User: The target is a DUF4926 domain-containing protein from Mycobacteriaceae.

Target sequence: MKPKEHDVVQLRRPLLEYNLPAGSRGAVVLDYTKSSHGDLPPAYEVEFSDADGITQALVTVREEDLEVVWRPDPDK

Starting minibinder: MLLTRKEVKERLAEIFYELGMKATPEQAERYRALIKEFKAVEEGDDDEPTPLTEEEVDDLLREIREDPEGFEEPINRIIRRLMQ

Backbone model:
């Protein structure tokens, strides 16, 4: 499933420089594919938060490293 | 020609992509504050014209691409204009 803004996603692999293991969950804040008409890799800005909702990191992550876990119901 | 809020936001998103793909963790932390401010201005009307011309925005973005280490000042200028 292709990620989109507001989706909850998780990492397929760790981002060790951010201390984020594989399976870390975050919310898609920006969908960089919406304005891309070039051959640029698809990517998203993802906000990773701890269990208390405190932002741990806001990271640009390639689509291939993300898996959609939950989608808000935008069509209702 | 004056750009709409949507057109300015699209250009900023392209720069955020370019910066984010090359950012170190330290740069990403600095970058985070700007993303938060950008998200705050998204609440405005996309079709509303801004006081920014295409040329002004393109010049500011060129400054960022020519000196990526100084990305905050040009981006803050654009965001502040959008918040007015």
């Amino acid at each position: 499933m292709k990620p989109k803004e507001h989706d909850v996603v998780q990492l397929r692999r760790p981002l060790l420089e951010y201390n984020l293991p594989a399976g870390s969950r975050g919310a898609v804040v920006l969908d960089y594919t919406k304005s891309s008409h070039g051959d640029l890799p698809p990517a998203y800005e993802v906000e990773f938060s701890d269990a208390d909702g405190i932002t741990q990191a806001l990271v640009t992550v390639r689509e291939e490293d993300l898996e959609v876990v939950w989608r808000p119901d935008p069509d209702k | 020609m004056l750009l709409t809020r949507k057109e300015v936001k699209e250009r900023l998103a392209e720069i955020f992509y370019e910066l984010g793909m090359k950012a170190t963790p330290e740069q990403a932390e600095r970058y985070r504050a700007l993303i938060k401010e950008f998200k705050a201005v998204e609440e405005g009307d996309d079709d509303e014209p801004t006081p920014l011309t295409e040329e002004e925005v393109d010049d500011l973005l060129r400054e960022i691409r020519e000196d990526p280490e100084g990305f905050e000042e040009p981006i803050n200028r654009i965001i502040r204009r959008l918040m007015q």

All structures and changes in binding here are computed predictions, not measurements.

What does E14A/Y17S/R32L do to the binder?

Advisor: It is predicted to destabilize the complex greatly. In the starting design, binder Y17 on helix 1 nestles against target Y32, L40 and A43, while binder R32 on helix 2 meets target T55 and L58. Shortening both plausibly removes that support, but the variant has no reliable placement to inspect. The start remains the reference.

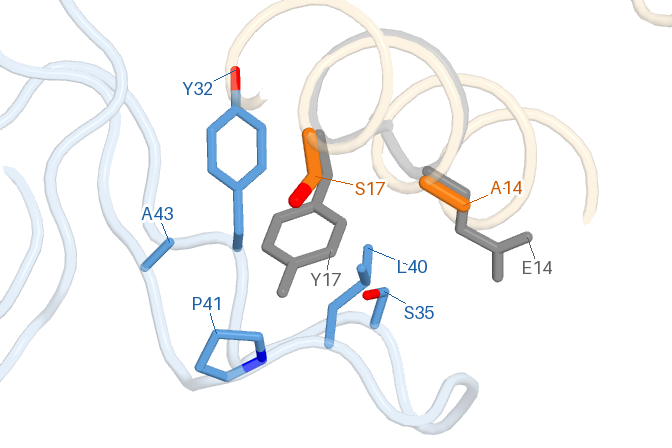
Y17S and E14A near target Y32, L40 and A43, with old side chains gray, new ones orange and target residues blue. Dashes in these pictures mark polar contacts in a single prediction; the text counts only contacts that most of the models share.

User: What about A13K/Y31K?

Advisor: It comes out ahead in the prediction and becomes the reference. Both old residues only graze the target. Binder K13 now rests on target L30 and Y32, while binder K31 forms a salt bridge with target E45 and a hydrogen bond to target T60. Either swap could be responsible.

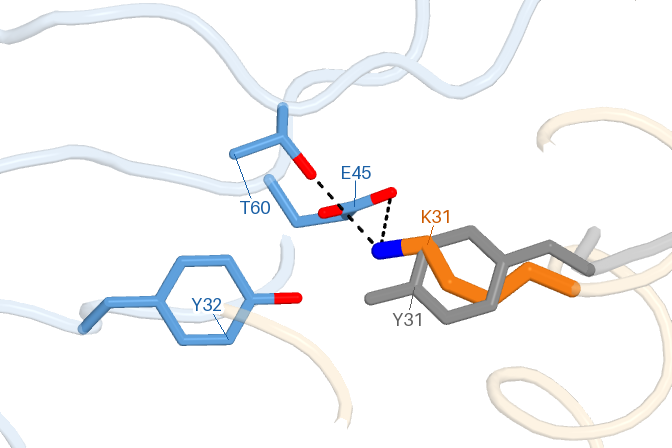
Y31K beside target Y32, E45 and T60.

User: And E14D/F16Y/F38Y?

Advisor: Predicted affinity holds about level, so the reference stays. Binder positions 16 and 38 still present rings to target Y32 and L30 respectively. Shortening the acid at binder position 14 moves its hydrogen bond from target H37 to S35.

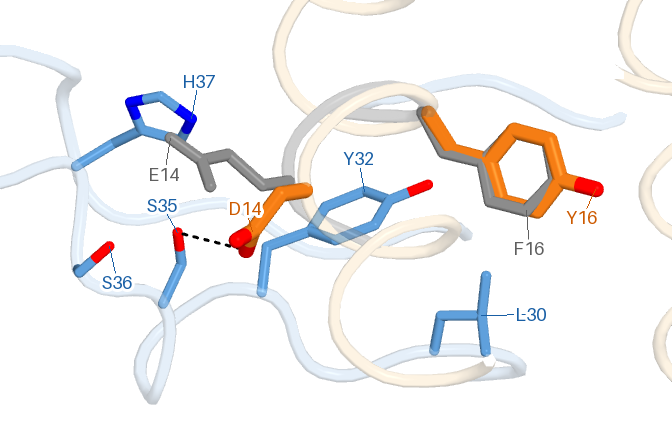
E14D and F16Y with target Y32, S35 and H37.

User: How does K13W/Y17D/I35H/K39V fare?

Advisor: Predicted affinity falls steeply, and no dependable bound arrangement emerges. The swaps remove the binder's Y17 ring, its I35 side chain against target E45 and L58, and the K39 charge that pairs with target E5. Their separate costs are unknown.

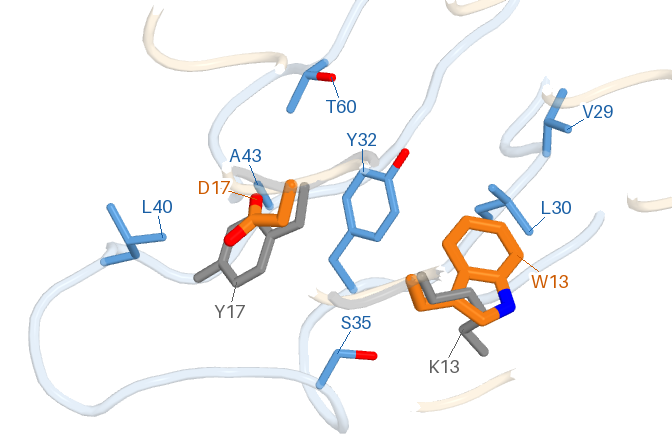
Y17D and K13W, overlaid on the earlier design's pose, near target L30, Y32 and L40.

User: What happens with M1S/K31S?

Advisor: This is a predicted gain, and both swaps carry forward. Binder S31 gives up the links to target E45 and T60, so that salt bridge appears dispensable, while position 1 stays off the interface. Binder Y17 picks up target H37, and binder K39 picks up target L30. Perhaps a small residue at 31 lets the helices settle better, though the swap is not isolated.

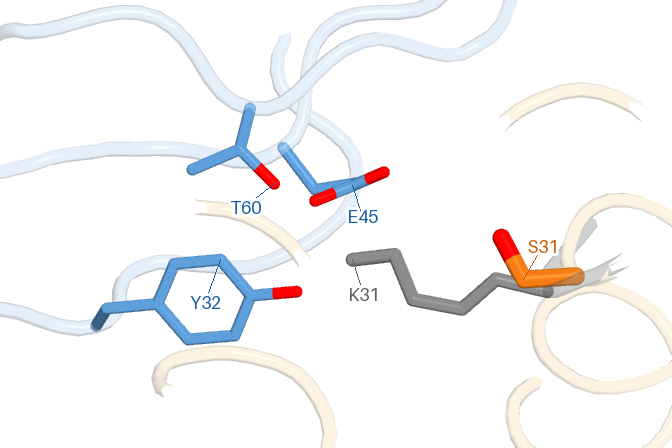
K31S facing target Y32, E45 and T60.

User: What about L2S/D47E/P51G/E54K?

Advisor: It is expected to help and becomes the reference. These binder positions, in loops and helix 3, make no lasting contact with the target before or after, so contacts don't explain the gain.

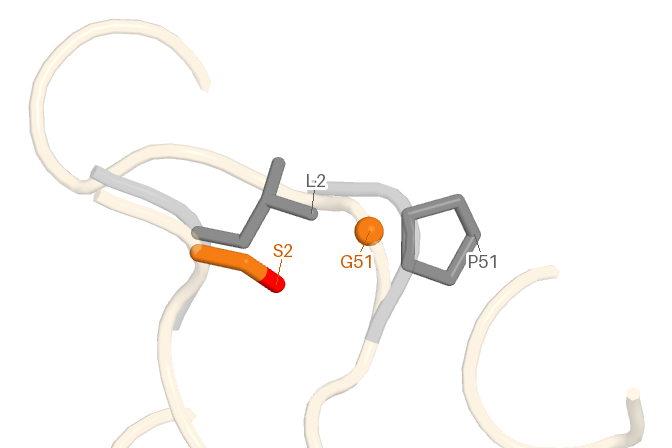
L2S and P51G, with no target residue close enough to draw.

User: And F16M/K39E?

Advisor: It comes out behind in the prediction. Binder M16 still touches target Y32, but binder E39 loses the salt bridge to target E5, the hydrogen bond to the target's V29 backbone and contact with its L30. Reversing the charge near an acid is a likely cost, though losing the ring at 16 may contribute.

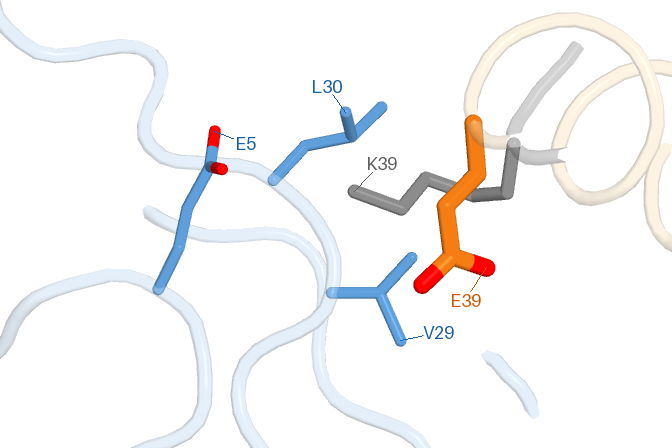
K39E near target E5, V29 and L30.

User: What does K13H/F16M/E18S/I35Y do?

Advisor: It brings a large predicted loss. Binder S18 lacks the hydrogen bond that E18 makes to target H37. The bulkier binder Y35 adds contact with target L30, yet binder Y17 loses its bond to the target's L40 backbone, and binder K36 parts from target E47. This suggests a disturbed fit along both helices.

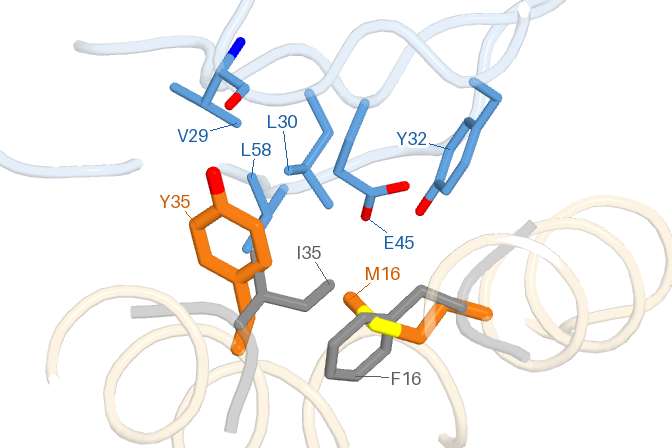
I35Y and F16M with target L30, Y32, E45 and L58.

User: How about E37Q/F71M/R77K?

Advisor: Predicted affinity rises, making this the reference. Binder position 37 is on helix 2, and 71 and 77 are on helix 4. None engages the target steadily in either form, which leaves the gain unexplained.

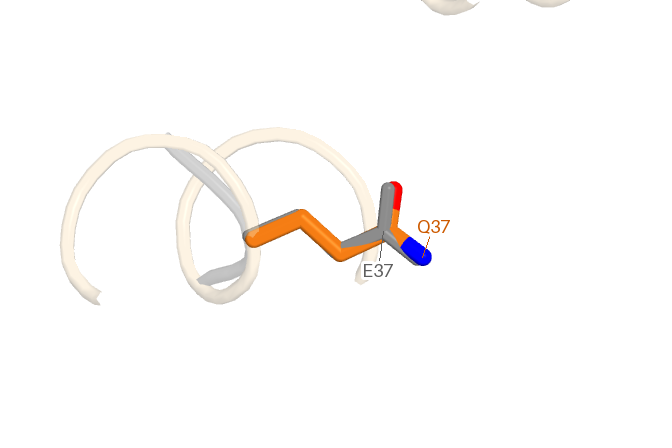
E37Q, with no target residue within drawing range.

User: And Q27I/A33E?

Advisor: The pair is expected to hurt badly. Neither helix 2 position holds the target before or after, but binder E14, R32 and K36 lose contacts with target H37, T55 and E47 respectively. The effect seems indirect, possibly a shift in how the binder sits.

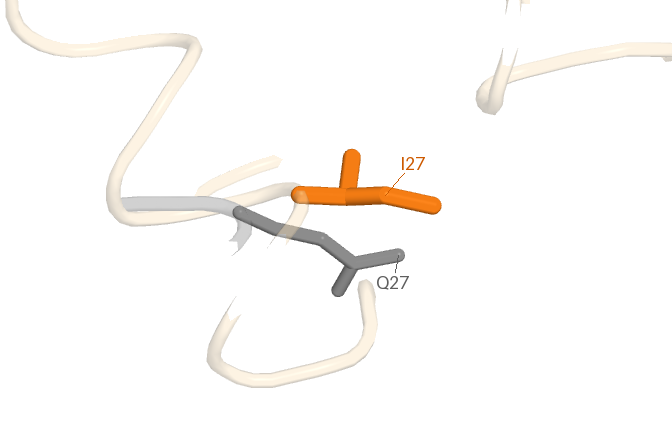
Q27I, with the old binder overlaid on the new pose and no target residue nearby.

User: What comes of F16V/Y17F/G20Y/M21T?

Advisor: It lands far behind in the prediction, with no trustworthy docked structure. In the reference, binder Y17 hydrogen-bonds to the target backbone at L40 and P41, and binder M21 lies against target P41, T60 and R62. Losing the tyrosine hydroxyl, shortening 16 and 21, or crowding position 20 could each matter.

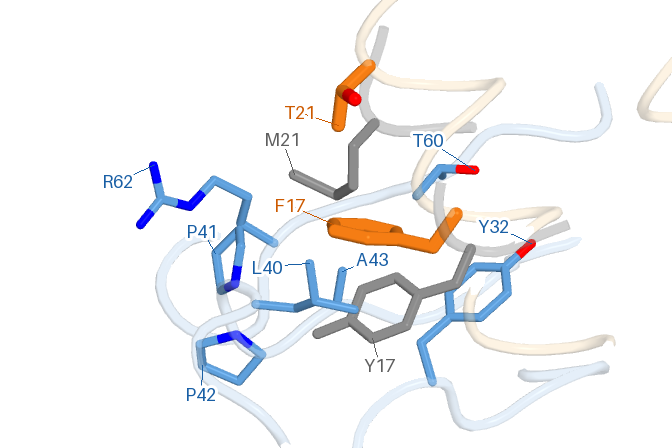
Y17F and M21T among target L40, P41, T60 and R62.

User: What about V57L/D59E?

Advisor: The prediction is essentially unchanged, and the reference stands. Both are conservative swaps on binder helix 3, without steady target contact before or after.

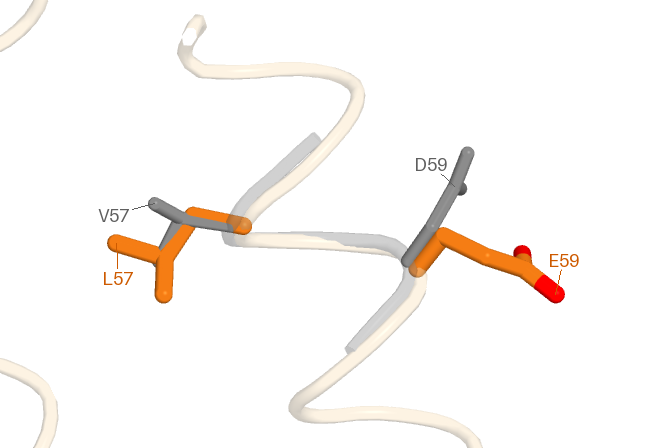
V57L and D59E, with no target residue near enough to show.

User: How does I15L/Q27I/E43Q do?

Advisor: Predicted affinity drops sharply. Old and new side chains alike lack stable target contacts, but binder P25 and A28 leave the patch formed by target E17 and Y18, and new contacts farther along helix 2 apparently don't compensate. Q27I now appears in two large losses, making it a suspect, though it is isolated in neither.

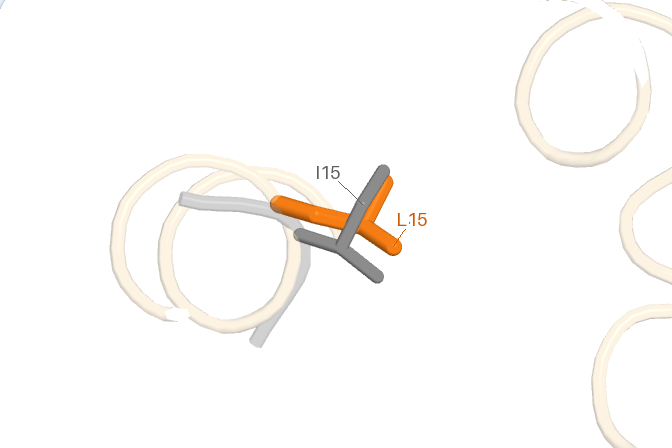
I15L, with no target residue in drawing distance.

User: And Y17A/K39Q?

Advisor: It is predicted to destabilize the complex. Binder A17 keeps only target Y32, giving up the backbone hydrogen bonds and the wider contact with that loop. Neutral binder Q39 still touches target V29 but loses the bond to its backbone and the salt bridge to target E5. Binder K13 pairs with that acid instead, evidently without making up the difference.

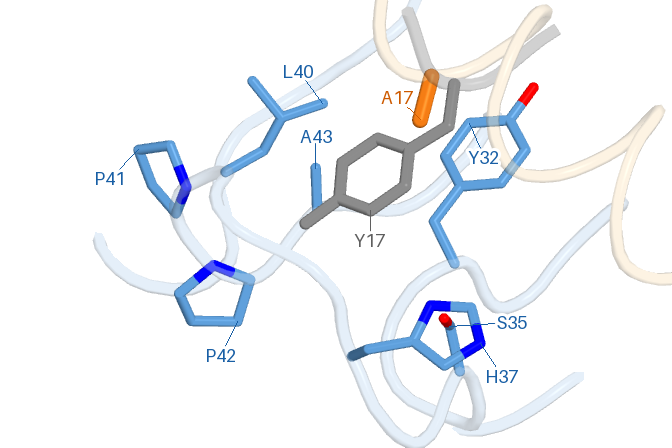
Y17A beside target Y32, H37, L40 and P41.

User: What does F16Q/A28K/F38I/E42L do?

Advisor: The predicted loss is large, and the binder's placement becomes uncertain. It gives up the rings facing target Y32 and L30, and a long lysine replaces the alanine against target Y18, possibly crowding it. Any benefit of removing binder E42's negative charge near target E5 is hidden.

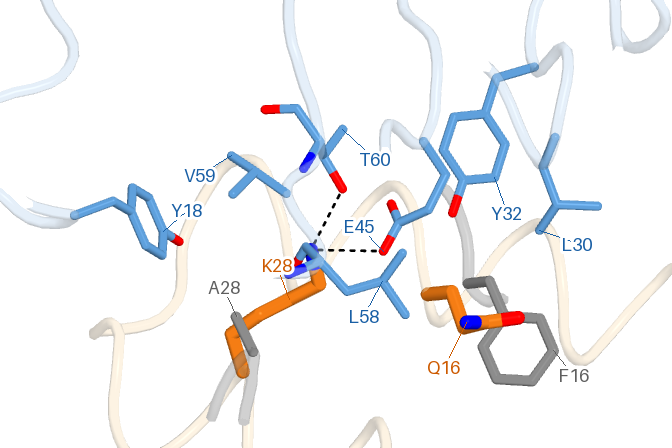
A28K and F16Q with target Y18, L30, Y32 and L58.

User: What about Y17M/M21V?

Advisor: It is expected to hurt. Binder M17 still reaches target Y32 and L40 but has no hydroxyl to donate a hydrogen bond. Binder V21 merely brushes target L40 and T60, whereas methionine spans target P41, T60 and R62. Both reach and hydrogen bonding may count here.

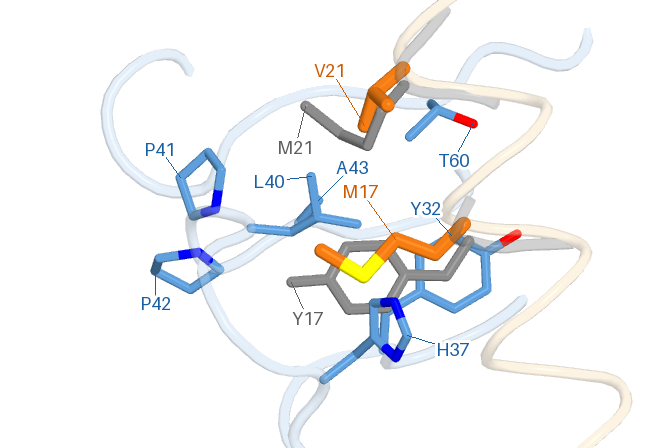
Y17M and M21V near target Y32, L40, P41 and T60.

User: Which design is best overall, and what does this target want?

Advisor: The best carries A13K, M1S, Y31S by way of lysine, L2S/D47E/P51G/E54K and E37Q/F71M/R77K. It comes out far ahead of the start in the prediction, with a confidently modelled interface.

Final sequence: SSLTRKEVKERLKEIFYELGMKATPEQAERSRALIKQFKAVEEGDDEEPTGLTKEEVDDLLREIREDPEGMEEPINKIIRRLMQ

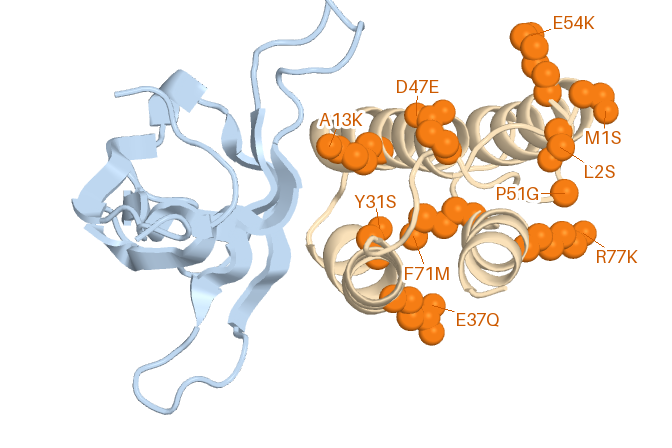
The final complex, with the target pale blue, the binder pale orange and side chains that differ from the start as orange spheres.

The predictions favor an interface carried by binder helices 1 and 2, though grouped swaps make each preference an inference. On helix 1, they favor tyrosine at 17, whose ring and hydroxyl suit the target loop around Y32, L40 and P41. Around it, binder K13 reaches target L30, F16 sets a ring against target Y32, E18 hydrogen-bonds to target H37, and the long M21 covers target T60 and R62.

On helix 2, they favor lysines at 36 and 39 opposite target E47 and E5, the long R32 along target T55, hydrophobic I35 and F38 against target L58 and L30, and small residues at 28 and 31.

They weigh against replacing binder Y17, removing the positive charge at 39, or adding bulk at 20, 28 or 35. Swaps away from the contacts also deserve care, since some accompany predicted gains while both variants with Q27I fall far behind.